# Mutational analysis of a nanobody against a Stenotrophomonas DUF3106 domain-containing protein

Target sequence: MGALGLNIPACAWEQLSEAQRESLLAPLRDRWNSADAGQRQRMLSHGQRWQTMSPEERDKARRGLRRFEHMSPEQREQARALFGQMRELPPAQRDALRERWSQMTPEQRKDWVRDNPPPAKPR

Starting nanobody (VHH): QVQLVESGGGLVQAGGSLRLSCAASGFTISFGARAWYRQAPGKEREWVAAISNDGDIIKYADSVKGRFTISRDNAKNTVYLQMNSLKPEDTAVYYCYVNYLGAYWGQGTQVTVSA

The site on the DUF3106 protein comprised a helical surface, including Q93, L97, R100 and W112 to D115, and adjoining loop residues, among them L89 and the proline-rich stretch from N116 to A120. The nanobody's CDR3 lay against the helices and its CDR2 along the prolines, while framework Y37 and W47 met target D115 and R114.

All structures and changes in binding described here were predicted, and none was measured. Each candidate was compared with its parent, the best design up to that point. Numbering is sequential along each chain rather than by an antibody scheme.

## 1. Candidate D56G

In CDR2, D56 only grazed target A120. The sequence containing D56G was predicted to bind more tightly and became the parent. Glycine kept the marginal contact, and binder W47 lost its hydrogen bond to target D115, so the contacts do not explain the gain.

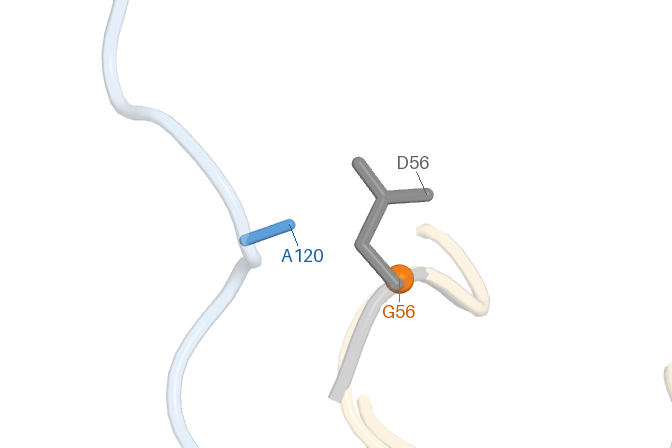
D56G beside target A120, with the old side chain in gray, the new one in orange and the target in blue. Here and below, any dashes link polar atoms that lie close in one sampled model; the text follows the consensus of the predictions, so the two can differ.

## 2. Candidate G32V, G56S, N99Y, A103E

G32 in CDR1 had no steady contact, while G56 and A103 brushed target A120 and R100, respectively. N99 in CDR3 hydrogen-bonded to target R100 and D115 and, through backbone, to W112 and N116. Predicted affinity after these mutations stood far below the parent's. No reliable pose emerged. Tyrosine may have disrupted the asparagine's polar network, although that mutation was not isolated.

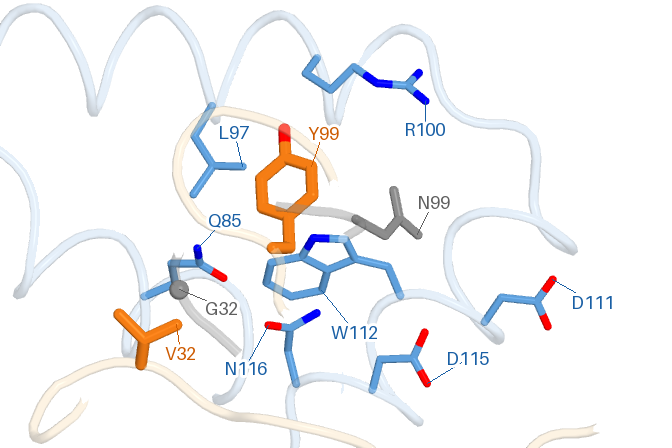
N99Y and G32V with target R100, W112, D115 and N116.

## 3. Candidate S52N, D54N, N99Y, L101R

In CDR2, S52 rested on target P117, and D54 met P119 and the backbone of A120. In CDR3, N99 held its polar network and L101 lay against target Q93 and L97. Modelled binding with these mutations worsened sharply. The nanobody could not be placed with confidence. N99Y was again a suspect, as was a charge introduced beside a target leucine.

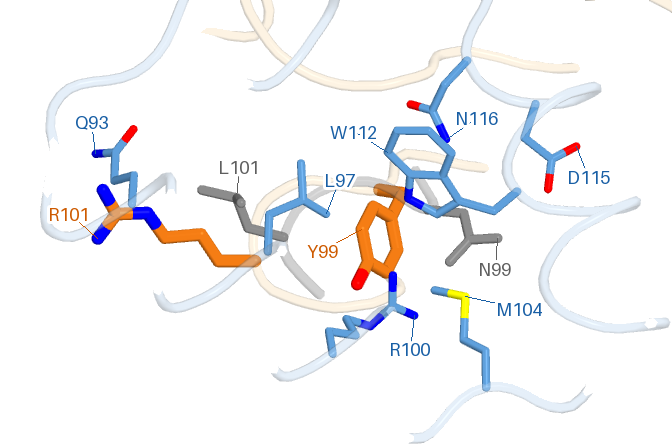
N99Y and L101R overlaid on the parent's pose, with target Q93, L97, R100 and D115.

## 4. Candidate I57L, Y100D, A103G

I57 in CDR2 contacted target P117 and A120, and A103 skimmed target R100. Y100 in CDR3 lay against target Q85, L89 and W112, hydrogen-bonding to Q85 and, through backbone, to R100 and W112. The sequence containing these mutations was predicted to bind far more loosely. Its pose was unresolved. Aspartate may be costly to shield from water on this partly hydrophobic surface, but the other mutations could also have contributed.

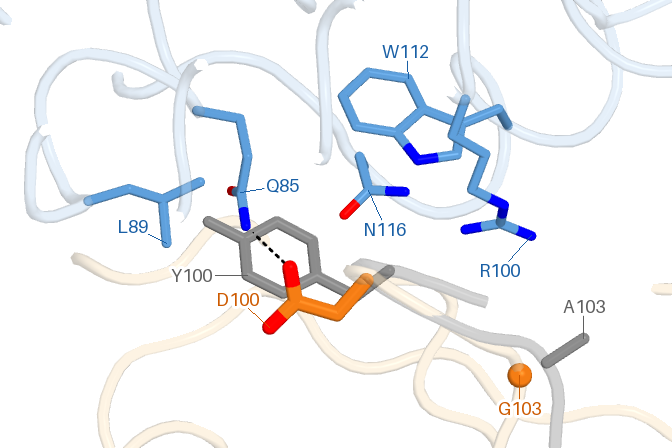
Y100D and A103G with target Q85, L89, R100 and W112.

## 5. Candidate I29Y, F31Y, G32I, I57G

I29, F31 and G32 in CDR1 made no persistent contact, whereas I57 sat against target P117 and A120. Computed affinity after these mutations stood above the parent's, and all four were carried forward.

Y29 now packed against target L89 and Q93, Y31 grazed Q85, and I32 remained uninvolved. G57 only skimmed the proline-rich loop. Elsewhere, binder N53 hydrogen-bonded to the backbone of target G84, and binder K59 formed a salt bridge with E77 and leaned on P117. Binder Y100 lost its hold on target Q85 and its bond to W112. The added aromatic surface and a less crowded CDR2 may both have helped.

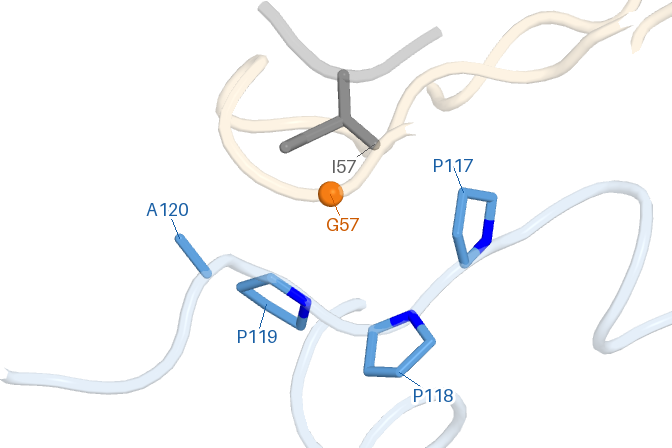
I57G beside target P117, P118, P119 and A120.

## 6. Candidate Y100W

Y100 retained a backbone hydrogen bond to target R100. Predicted binding with Y100W held, and the parent was kept. Tryptophan preserved that bond and added packing against target Q85 and L89, which suggested that extra aromatic contact here was worth little.

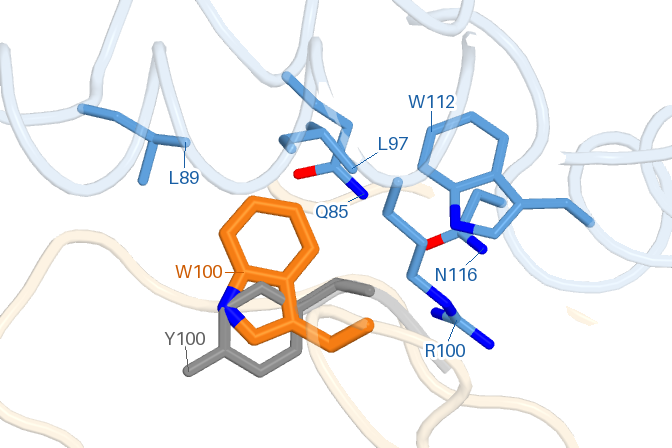
Y100W with target Q85, L89, R100 and W112.

## 7. Candidate T28D

T28 in CDR1 lay at the margin of target Q93. The sequence containing T28D was predicted to bind about as tightly as the parent and was not adopted. Aspartate made no steady contact, consistent with a peripheral position. Binder N99 gained packing on target W112, while binder L101 lost it on Q93.

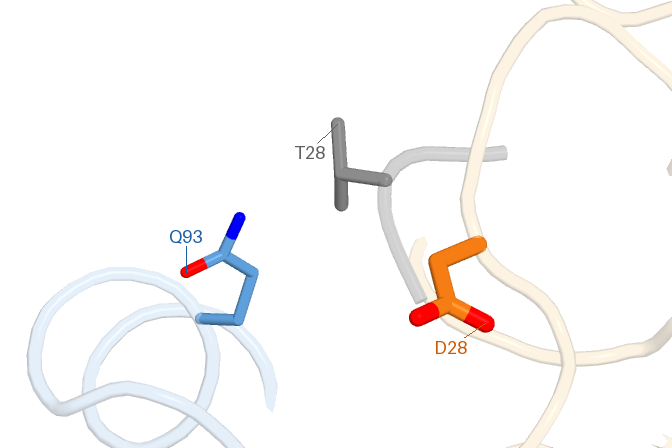
T28D near target Q93.

## 8. Candidate G57L

G57 lightly touched target P117 to A120. Predicted affinity after G57L stood below the parent's. Leucine packed against target P117 and P118, and binder Y100 regained contacts with Q85 and W112. However, the binder lost the bonds from N53 to target G84 and from K59 to E77, along with the packing of Y29 on L89. The added bulk probably shifted the nanobody away from these partners.

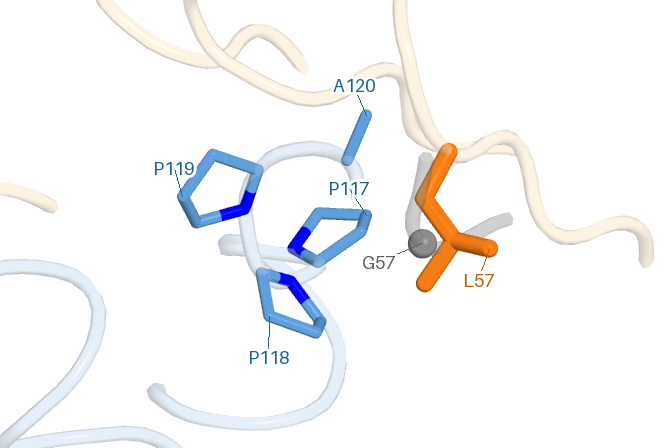
G57L against target P117 to A120.

## 9. Candidate Y29L, G56S, G57I, L101R

Y29 lay on target L89 and Q93, and L101 on Q93, A96 and L97, while G56 and G57 bordered the proline-rich loop. Computed binding with these mutations worsened greatly. No dependable pose was obtained. Bulk at position 57, loss of the aromatic ring and a charge at position 101 were all plausible causes.

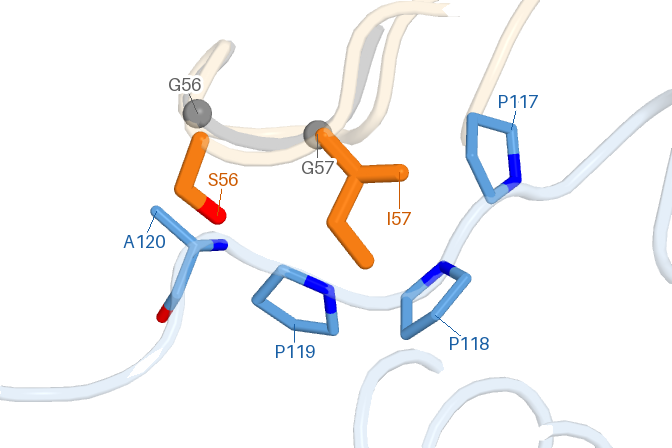
G57I and G56S overlaid on the parent's pose, beside target P117 to A120.

## 10. Candidate G57I

This mutation restored the original isoleucine where glycine skimmed target P117 to A120. The sequence containing G57I was predicted to bind much more loosely. Isoleucine contacted target P117, P118 and A120, and binder Y100 regained packing on Q85, so the contacts alone do not account for the loss. Taken with G57L, the result suggested that CDR2 needed the small size or backbone freedom of glycine.

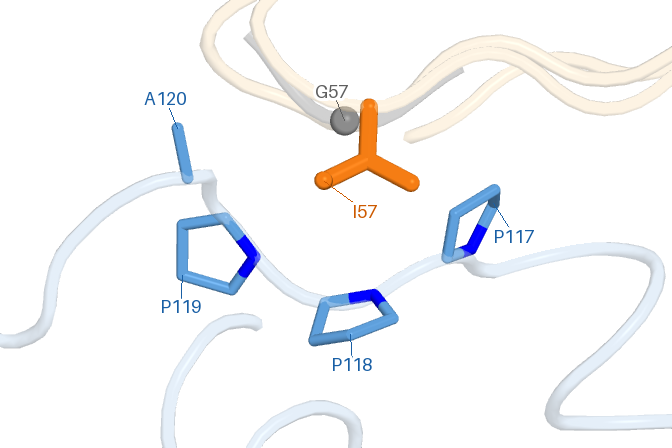
G57I against target P117 to A120.

## 11. Candidate S30D, Y100G, L101P

S30 in CDR1 had no steady partner, Y100 made its backbone bond to target R100, and L101 covered target Q93, A96 and L97. Modelled affinity after these mutations stood above the parent's, and this candidate became the new parent.

D30 stayed out of contact, G100 kept the backbone bond, and P101 packed against target L89, Q93 and L97. Binder N99 gained packing on target W112, while binder A33 and S52 lost theirs on N116 and P117, respectively. A glycine–proline pair may favor a turn that fits this surface, although no single mutation could be credited.

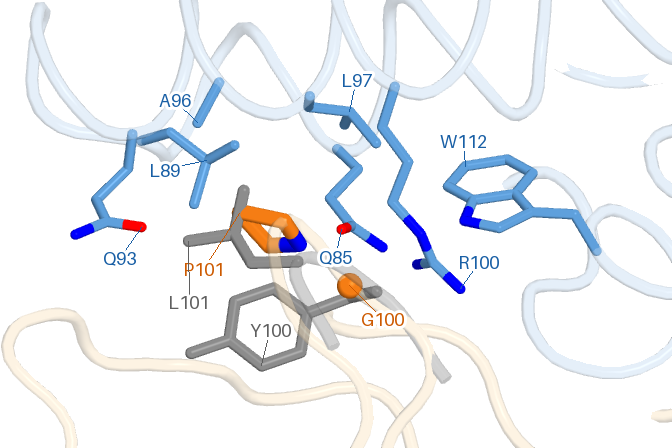
L101P and Y100G with target L89, Q93, L97 and R100.

## 12. Candidate T28D

In the new parent, T28 hydrogen-bonded to target Q93. Predicted binding with T28D held, and threonine was retained. Aspartate lacked the bond and only brushed target P90 and Q93, implying that the bond contributed little.

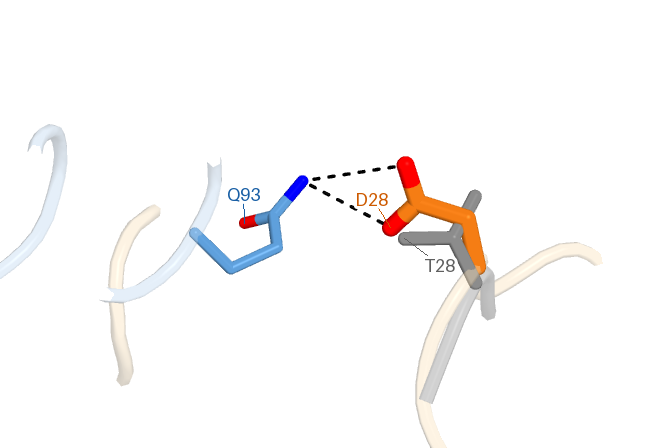
T28D beside target Q93.

## 13. Candidate T28W, D54E, N99S, P101L

T28 bonded to target Q93, D54 rested on P119, N99 linked R100, W112, D115 and N116, and P101 covered L89, Q93 and L97. The sequence containing these mutations was predicted to bind far more loosely.

W28 packed on target L89 and Q93, E54 added a bond to the A120 backbone, and L101 exchanged L89 for A96. S99 kept the bonds to target R100 and N116 but lost D115 and W112. Serine was probably too short to span the network, though the loss of proline may also have mattered.

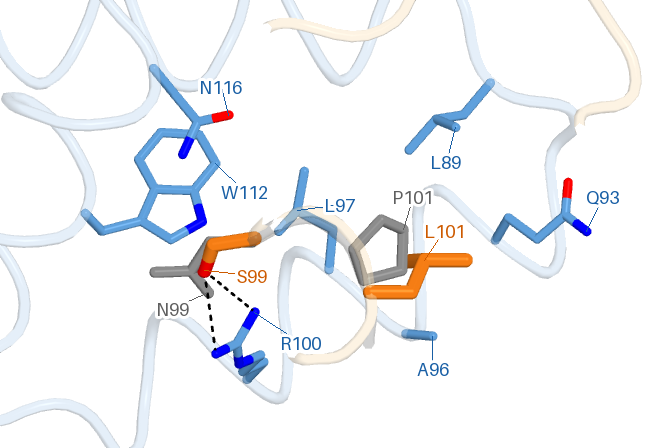
N99S and P101L with target L89, Q93, L97, R100, W112 and N116.

## 14. Candidate S52R, I58L, G100K, P101T

S52 and I58 in CDR2 grazed the target's prolines, G100 made its backbone bond to target R100, and P101 lay on L89, Q93 and L97. Computed affinity after these mutations stood far below the parent's.

R52 reached target P119, L58 remained marginal, K100 added contacts with Q85, L89 and W112, and T101 traded L89 for A96. Binder N53 lost its bond to target G84, and binder N99 its packing on W112. Crowding in CDR2 or an altered CDR3 turn may have outweighed the new contacts.

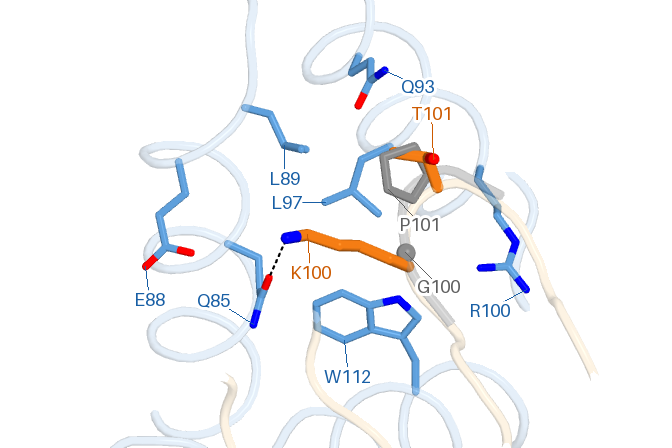
P101T and G100K with target Q85, L89, Q93, L97 and R100.

## 15. Candidate Y31K, G56L, Y97R

Y31 and G56 lightly touched target E88 and A120, respectively, and Y97 in CDR3 packed against target D115. Modelled binding with these mutations held, and the parent was kept. K31 and R97 formed salt bridges with target E88 and D115, and L56 packed on A120. These gains may have been offset by repulsion between R97 and target R100, and by the lost contacts of binder Y29 with P90 and Y37 with R114.

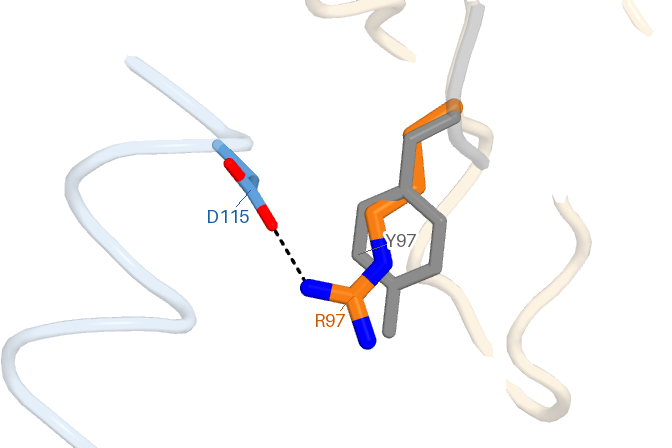
Y97R beside target D115.

## 16. Candidate I58V

I58 made only glancing contact with target P117. The sequence containing I58V was predicted to bind with essentially unchanged tightness and was not adopted. Valine touched P117 just as lightly, so the missing methyl group probably mattered little.

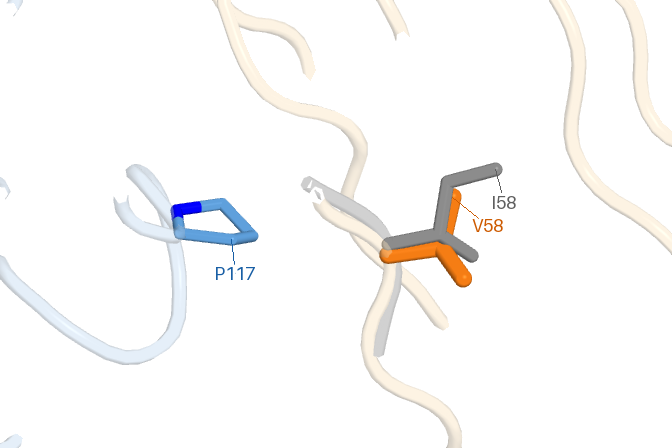
I58V near target P117.

## 17. Candidate S52E

S52 lay at the edge of target P117 to P119. Predicted affinity after S52E stood far below the parent's. No credible pose was found. A longer, charged side chain probably could not be accommodated against the prolines, consistent with the losses in candidates carrying asparagine or arginine here.

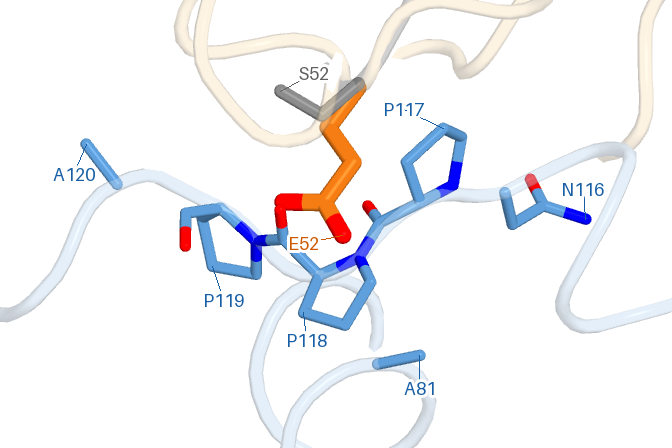
S52E overlaid on the parent's pose, with target A81 and N116 to A120.

## The final design and the target's preferences

Candidate 11 was the best overall, carrying I29Y, S30D, F31Y, G32I, D56G, I57G, Y100G and L101P. It was predicted to bind far better than the starting nanobody, with moderate confidence in the modelled interface.

Final sequence: QVQLVESGGGLVQAGGSLRLSCAASGFTYDYIARAWYRQAPGKEREWVAAISNDGGGIKYADSVKGRFTISRDNAKNTVYLQMNSLKPEDTAVYYCYVNGPGAYWGQGTQVTVSA

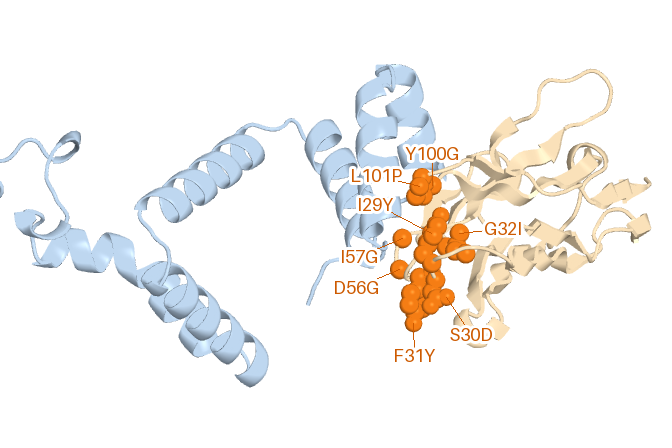
The final complex, with the target in pale blue, the nanobody in pale orange and the mutated side chains as orange spheres.

The predictions favored a polar center built on binder N99, which linked target R100, W112, D115 and N116, with binder Y37 and Y97 also meeting D115. Every candidate replacing N99 fared much worse, although each carried other mutations. Around target L89, Q93 and L97, they favored the ring surfaces of binder Y29 and P101, with glycine sufficient at position 100. These residues arrived in groups, so their individual shares remain uncertain.

Beside the target's prolines, the predictions favored small binder residues, glycine at 57 and serine at 52, in a pose where N53 reached target G84 and K59 reached E77. Binder positions 28 and 58 tolerated modest changes. The clearest features to avoid were bulky aliphatic side chains at 57 and glutamate at 52, with weaker evidence against charges at 100 and 101.